# Side-chain replacements in a minibinder against mRNA-decapping enzyme subunit 1

The target was mRNA-decapping enzyme subunit 1 from Schizosaccharomyces pombe.

Target sequence: MEDENILRNAVNLQVLKFHYPEIESIIDIASHVAVYQFDVGSQKWLKTSIEGTFFLVKDQRARVGYVILNRNSPENLYLFINHPSNVHLVDRYLIHRTENQHVVGLWMFDPNDMSRIFNIVKESLLR

Starting binder sequence: KKLTKEQKKDLKKKIKQLKHYADIKPEGQDTLSKKERKEIRRKFYKVLHKLDRRYKGFFFYFVH

Predicted starting complex, target first:
């Protein structure tokens, strides 16, 4: 029912805004994501401590980004996606190259979320 | 999962409470003391704990 989704979204948004007051809206959600970082030295994906619900968000300055509310600890992740060329689909990862040139691998437990989120990110950045 | 009219009313009330506590300006942009910010945080999480207990699995956040 759409009423239930509206209420769920309203609670989730308040939680996000409590942590990050500049967040204005939720674009989409991936229910379970594990975060990896590519280690250039070892040439391997290293699992981080960040794993939880992924929220694609827009802030008050219309910037697109994502928050992962960590199920393992209070340490969350909030990163911006500045350009569509900074995201790619490679194997089971939605890859995000950050402004600092770190490479984040988002491992979405539901592979349908991976392709859907990728497309929505691209669409949200094309104005 | 469907919600009853009473559950929807309860959620709307708690959303109002959460919104009130989440409307905290960044540090340095208001007059709140460190103690007052800690108390607001405590109240916010108290509402989240109630939501988590009553509506387990309905929301996509985690309470620590």
């Amino acid at each position: 029912m759409e009423d239930e989704n509206i209420l769920r979204n309203a609670v989730n948004l308040q939680v996000l805004k409590f942590h990050y007051p500049e967040i204005e809206s939720i674009i989409d959600i991936a229910s379970h994501v594990a975060v990896y970082q590519f280690d250039v030295g070892s040439q391997k994906w290293l699992k981080t401590s960040i794993e939880g619900t992924f929220f694609l968000v827009k802030d008050q300055r219309a910037r697109v980004g994502y928050v992962i509310l960590n199920r393992n600890s209070p340490e969350n992740l909030y990163l911006f996606i500045n350009h569509p060329s900074n995201v790619h689909l490679v194997d089971r990862y939605l890859i995000h190259r950050t402004e600092n040139q770190h490479v984040v691998g988002l491992w979405m437990f539901d592979p349908n979320d991976m392709s859907r989120i990728f497309n929505i990110v691209k669409e949200s950045l094309l104005r | 999962k469907k919600l009853t009219k009473e559950q929807k009313k309860d959620l709307k009330k708690k959303i109002k409470q959460l919104k009130h506590y989440a409307d905290i300006k960044p540090e340095g942009q208001d007059t709140l003391s460190k103690k007052e910010r800690k108390e607001i945080r405590r109240k916010f999480y108290k509402v989240l704990h109630k939501l988590d207990r009553r509506y387990k699995g309905f929301f996509f956040y985690f309470v620590h």

All structures and binding outcomes described here were computed predictions, not measurements.

1. The first variant combined K2Y, Y61S and H64D in the binder's terminal loops and was predicted to bind worse than the start. Y61 had rested against the target's V11 and V15, whereas the small, polar serine found no stable partner. H64 had hydrogen-bonded to the target backbone at N70 and S73, but aspartate only grazed the target's P74. These losses probably outweighed the new contact between Y2 and the target's M1. The start remained the running best.

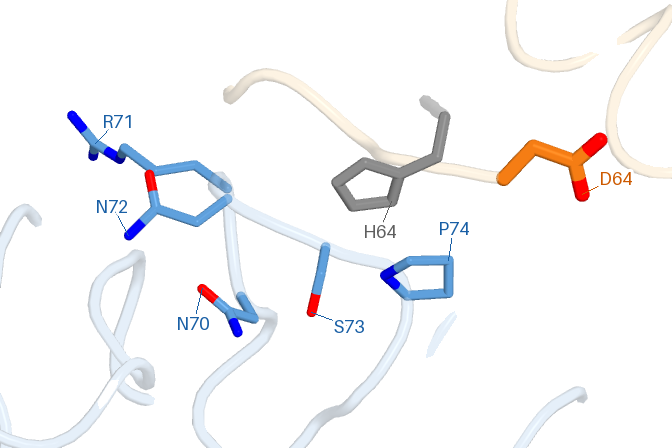
H64D beside target residues N70 to P74, with the old side chain in gray, the new one in orange and the target's residues in blue. Each close-up shows one of several predicted models, with close polar atoms joined by dashes; only those that persist from model to model count as bonds in the text.

2. K12Y and K19Y in the binder's first helix, together with F44W in its second, produced a large predicted loss. The original residues had touched the target at L7, at Q14, and at V15 and F18, respectively. The variant could not be placed reliably on the target, so its new contacts were unknown. Three bulkier side chains may have crowded the binding face.

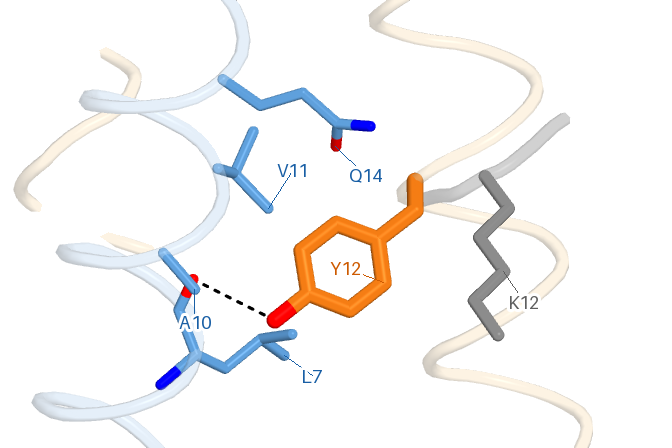
K12Y near the target's L7, A10, V11 and Q14, with the old binder laid onto the new pose.

3. The loop replacements T31G, F58Y and H64Q were predicted to be severely damaging. Binder position 31 had no lasting target contact in either form. Y58 preserved the phenylalanine's contacts with the target's E4 and R8 and added a hydrogen bond to R8. Q64 still touched the target's P74 but lacked the histidine's hydrogen bonds to N70 and S73. That was a plausible cause, although this variant could not separate the three replacements.

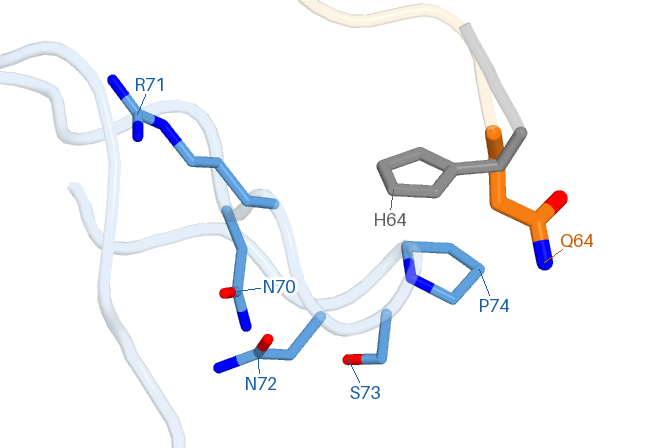
H64Q beside the target loop running from N70 to P74.

4. L18I in the first helix, with F59Y and F60Y in the binder's C-terminal tail, was predicted to diminish binding sharply. L18 had lain against the target's Q14, F59 against its R8 and V11, and F60 against its R8, I29 and T53. Burying a tyrosine hydroxyl without a partner can be costly, but the modelled complex was too uncertain to support any particular explanation.

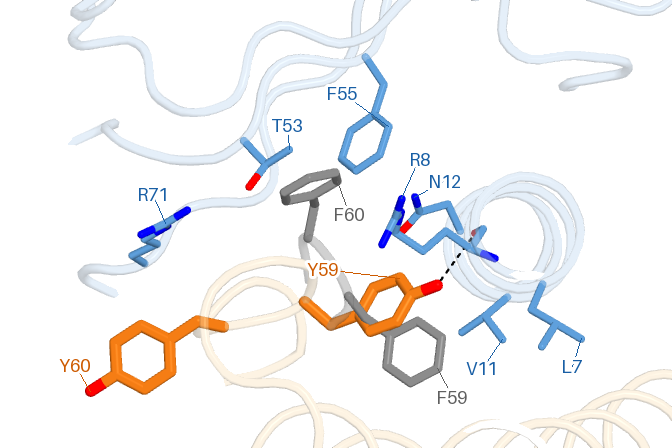
F59Y and F60Y among target residues including R8, V11, T53 and F55.

5. K1M at the N-terminus, K12R in the first helix and F60P in the tail gave a predicted gain. The binder's M1 only brushed the target's E4, as lysine had, and R12 eased away from the target's L7. Proline exchanged the phenylalanine's contacts for one with the target's R71, while neighbouring Y61 gained a hydrogen bond to the target's N12. Proline restricts backbone motion and may have helped to shape the tail, though its contribution was not isolated. All three replacements entered the running best.

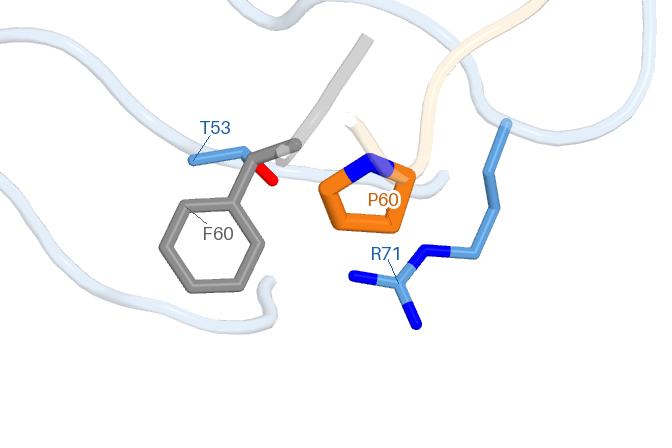
F60P with the target's T53 and R71, the old binder superimposed on the new pose.

6. The helical replacements L11I, K25M and L51I were predicted to be tolerated, with no clear change. I11 and I51 maintained the leucines' contacts with the target's L7 and V11, respectively, and M25 settled against the target's F18, which lysine had only skimmed. Meanwhile, the binder's Y61 lost its hold on the target's N12, V15 and L69. Gains and losses may have cancelled, and the replacements were not kept.

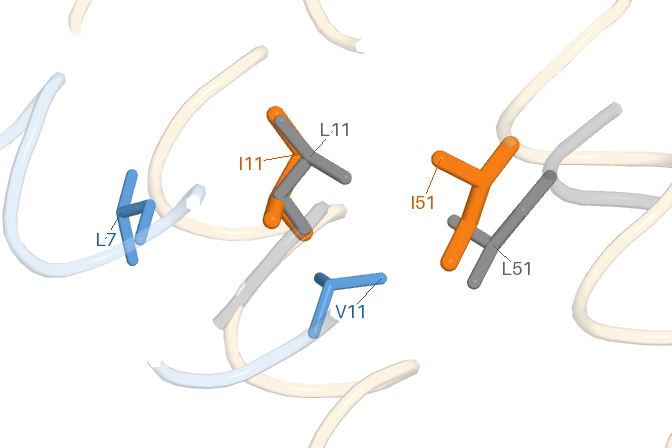
L11I and L51I next to the target's L7 and V11.

7. A variant carrying K8E and I15K in the first helix and F62L in the tail was predicted to bind far worse. Reversing the charge at position 8 removed a salt bridge to the target's E4. K15 brought a charged side chain against the target's nonpolar A10 and V11 and lacked the isoleucine's contact with L7. L62 touched the target's L69 in place of N70, S73 and P74. Any of these changes could have contributed.

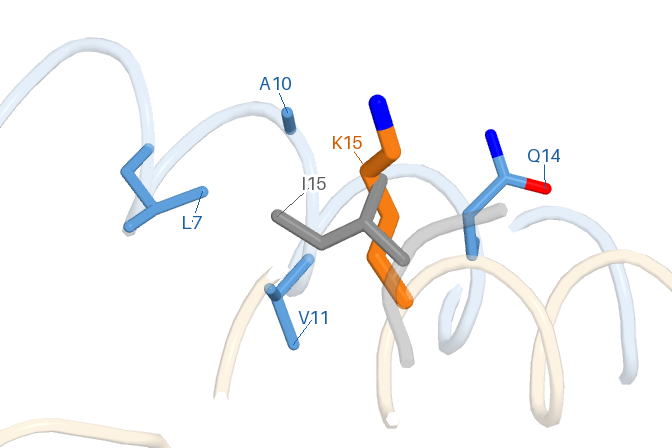
I15K facing the target's L7, A10, V11 and Q14.

8. On its own, Y61F in the tail was predicted to boost binding. Removing the hydroxyl sacrificed a hydrogen bond to the target's N12, but the ring now nestled against V11 and N12 as well as V15 and L69. The binder's F58 also recovered a backbone hydrogen bond with the target's R8. The largely hydrophobic patch around position 61 apparently suited a plain aromatic ring better than one with a polar tip. This variant became the running best.

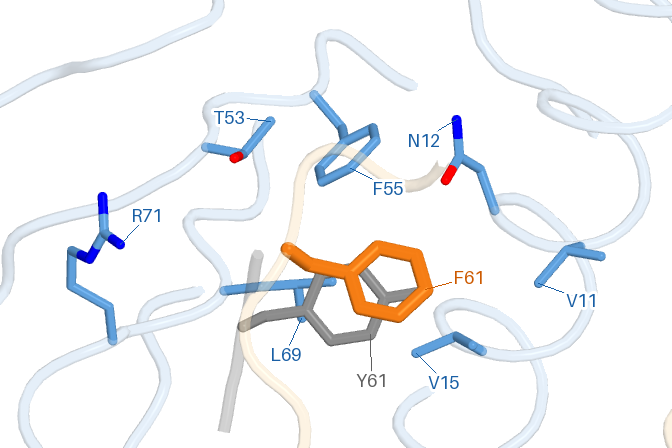
Y61F among target residues including V11, N12, V15 and L69.

9. A22N and I40W in the helices, plus F58Y in the tail, left predicted binding essentially unchanged. Where alanine had simply touched the target's F18, N22 also hydrogen-bonded to its Q14. W40 engaged F18 more fully than isoleucine had, and Y58 added hydrogen bonds to the target's E4 and R8. However, the binder's F44 lost contact with the target's Q14 and V15, which may have offset the additions. The running best stayed as it was.

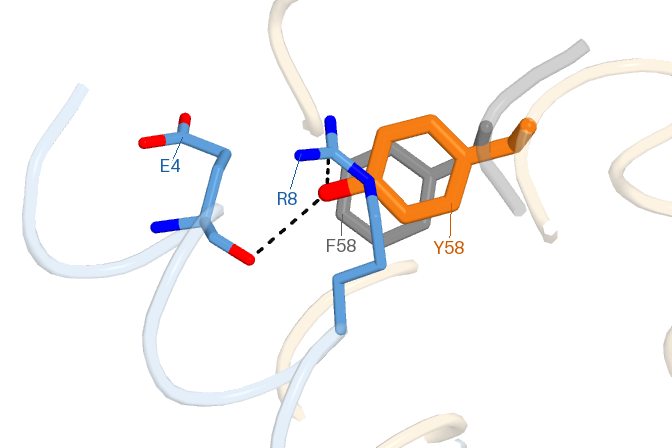
F58Y alongside the target's E4 and R8.

10. L51I in the second helix, now made alone, brought a large predicted loss. Leucine had sat against the target's V11, which isoleucine scarcely reached. The tail also shifted, with F61 taking over from P60 a backbone hydrogen bond to the target's T53. Isoleucine branches closer to the backbone and may have fitted less well here. Because it had been tolerated in variant 6, alongside other replacements and before Y61F, its cost seemed to depend on the surrounding sequence.

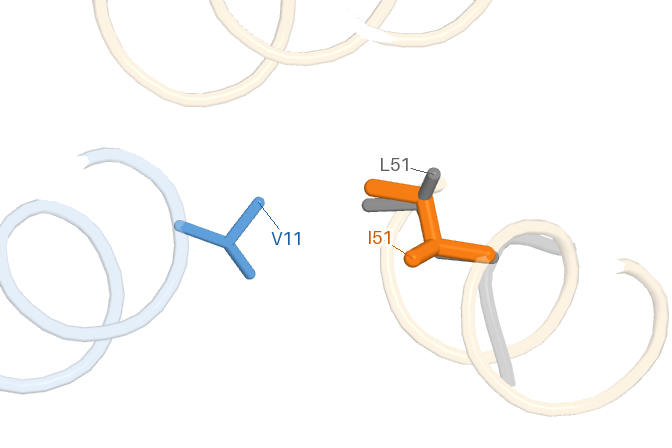
L51I opposite the target's V11.

11. The tail replacement F61R was predicted to be damaging. Phenylalanine had occupied the patch formed by the target's V11, N12, V15 and L69, whereas arginine lay against the target's R71. The binder's F62 moved into the vacancy, and P60 lost its backbone hydrogen bond to the target's T53. The patch seemed to favor a hydrophobic occupant even at the price of rearranging the tail.

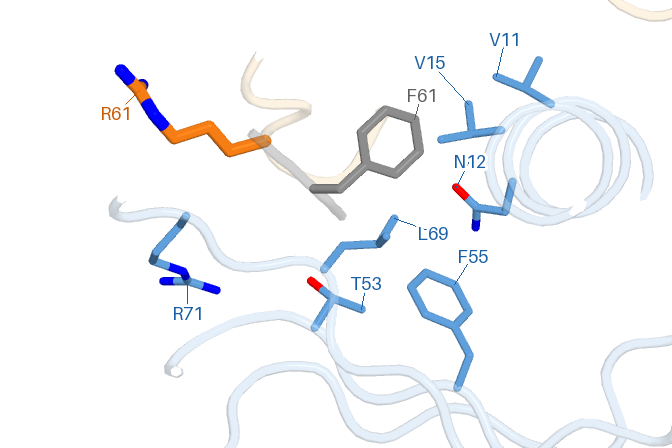
F61R with target residues including V11, V15, L69 and R71.

12. M1V, at the binder's N-terminus, was predicted to be neutral. Both methionine and valine made only glancing contact with the target's E4, so this position probably contributed little to the interface. The binder's K8 traded its contacts with the target's D3 for others with E2 and E4, without evident net effect. Methionine was retained.

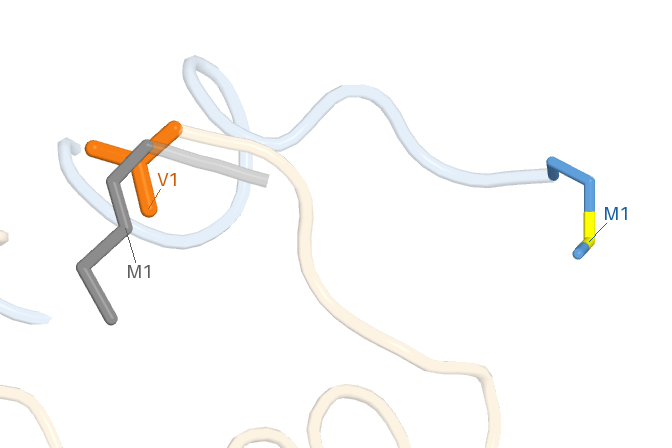
The binder's M1V replacement near the target's own M1.

13. Made singly, I15K in the first helix was predicted to diminish binding greatly. Isoleucine had covered the target's L7, A10 and V11, while lysine reached only the last two, and the binder's L18 came away from the target's Q14. The likely problem was a charge, which is best satisfied by water, on a nonpolar surface. This replacement could therefore have accounted for much of the loss in variant 7.

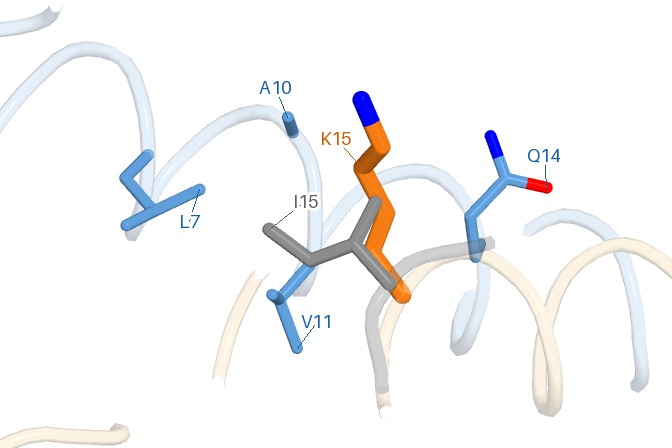
I15K against the target helix bearing L7, A10, V11 and Q14.

14. With F58Q in the tail, the design was predicted to bind much worse. Phenylalanine had leaned on the target's E4 and R8 and formed a backbone hydrogen bond with R8. Glutamine offered only a hydrogen bond to R8. Even charged residues have nonpolar stretches that a ring can cover, and the tolerance of tyrosine in variant 9 also suggested that the ring was what mattered.

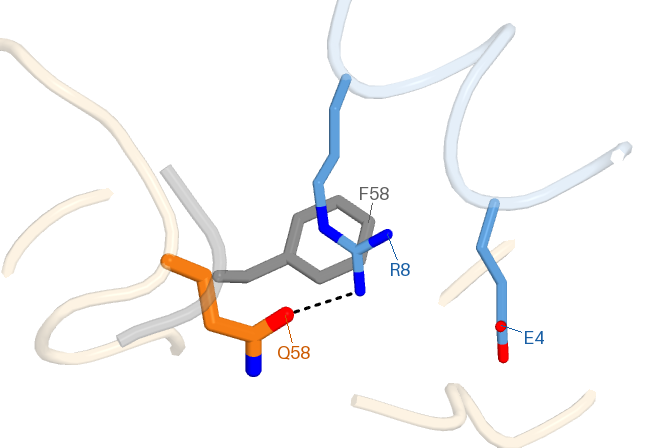
F58Q beside the target's E4 and R8.

15. H64Y, at the binder's C-terminus, was predicted to be tolerated, without a clear benefit. Tyrosine preserved the histidine's hydrogen bonds to the target backbone at N70 and S73 and added others at R71 and N72, although neither it nor the binder's F62 now packed against R71. Either polar ring seemed able to hold this target loop. Histidine stayed in the running best.

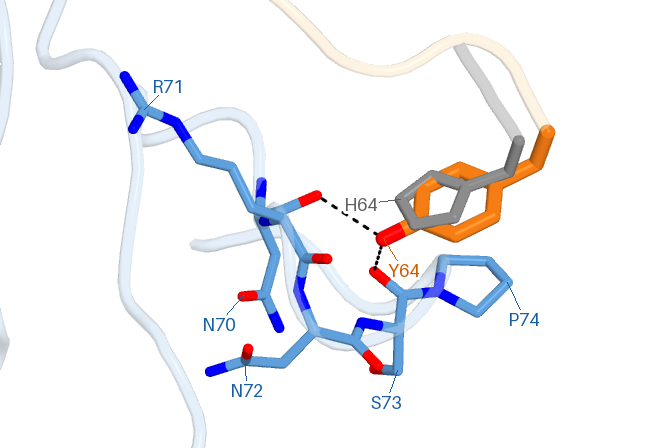
H64Y at the target's N70, R71, N72, S73 and P74.

16. P26K in the first helix was predicted to be advantageous. Proline had made no consistent contact with the target, whereas lysine reached its P21. The adjacent binder residue, K25, also gained a hydrogen bond to the backbone of the target's F18. Proline lacks the amide hydrogen used in helical hydrogen bonding, so the benefit may have come from a more relaxed helix as well as a longer side chain. The replacement was carried forward.

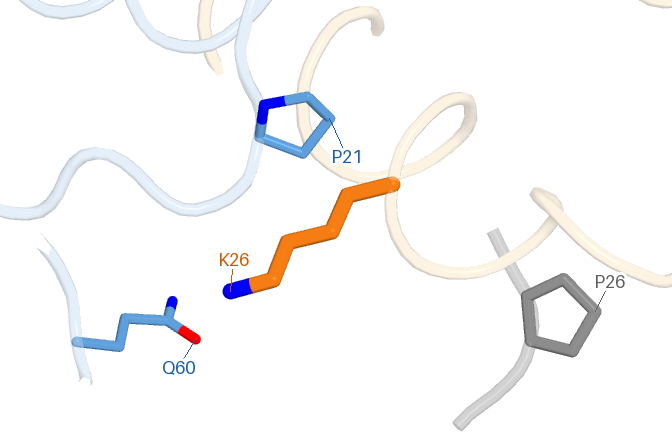
P26K with the target's P21 and Q60, the old binder overlaid on the new pose.

17. K19Q, also in the first helix, made no appreciable difference to predicted binding. Glutamine lay against the target's Q14 just as lysine had, and the other contacts were undisturbed. This suggested that the contact did not require a positive charge. The running best kept its lysine.

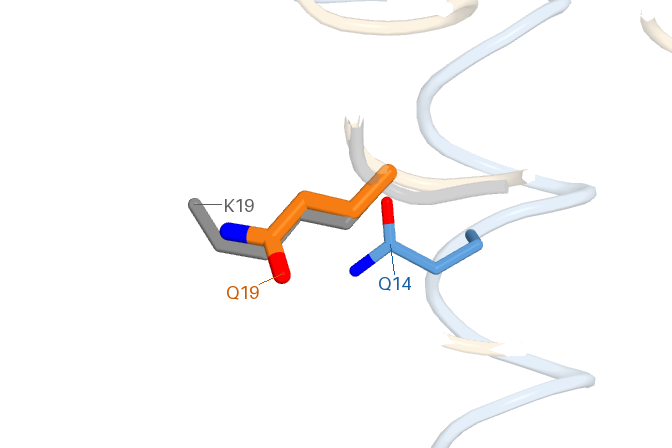
K19Q next to the target's Q14.

18. H64Q alone, at the end of the tail, resulted in a predicted loss. The histidine's hydrogen bonds to the target backbone at N70 and S73 disappeared, leaving glutamine in faint contact with P74. Further along the tail, P60 lost its backbone hydrogen bond to the target's T53. Glutamine can donate hydrogen bonds too, but it may have been too flexible to anchor the tail as histidine or tyrosine did. The replacement was not kept.

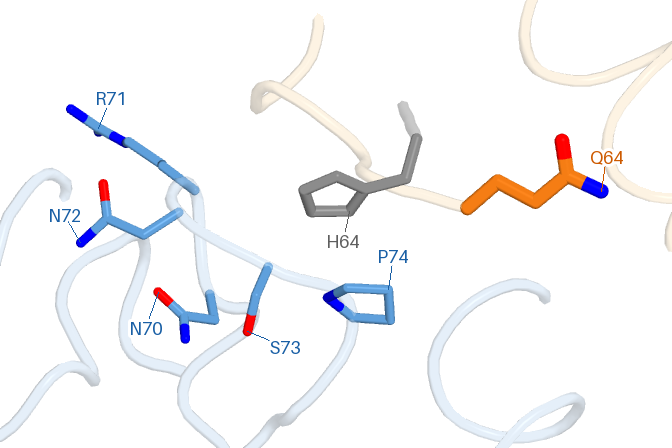
H64Q near target loop residues N70 to P74.

The best design overall was variant 16, which carried K1M, K12R, P26K, F60P and Y61F. It was predicted to bind far better than the start, and its interface was modelled with confidence.

Final binder sequence: MKLTKEQKKDLRKKIKQLKHYADIKKEGQDTLSKKERKEIRRKFYKVLHKLDRRYKGFFPFFVH

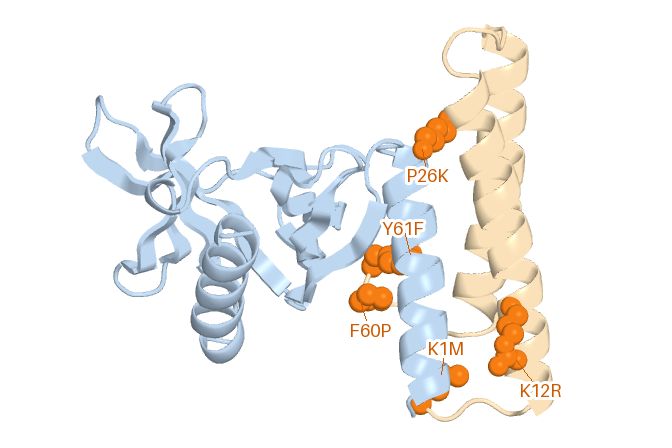
The whole final complex, with the target in pale blue, the binder in pale orange and the side chains that differ from the start as orange spheres.

Taken together, the predictions favored a binder that covered the target's L7, A10, V11, V15 and F18 with hydrophobic side chains. The binder's L11, I15, F44, L48 and L51 supplied much of that surface, with a nonpolar residue preferred at 15 and leucine the safer choice at 51. At the edges, the binder's K8 and R12 paired with the target's acidic D3, K8 also reached E4, and lysine at 26 extended the interface to the target's P21.

In the binder's tail, the predictions favored an aromatic ring at 58 against the target's E4 and R8, phenylalanine at 61 against its V15 and L69, and a hydrogen-bonding ring, histidine or tyrosine, at 64 for its N70 to P74 loop. Proline at 60 belonged to an advantageous combination but was never tested alone. Binder positions 1 and 19 accepted the alternatives tried.

The changes to avoid, according to the predictions, were a positive charge at 15 or 61 and glutamine in place of the ring at 58 or 64. Enlarging several helical contact residues at once also fared badly. Extra hydrogen bonds did not reliably improve predicted binding, and at position 61 the better design gave one up while gaining nonpolar contact.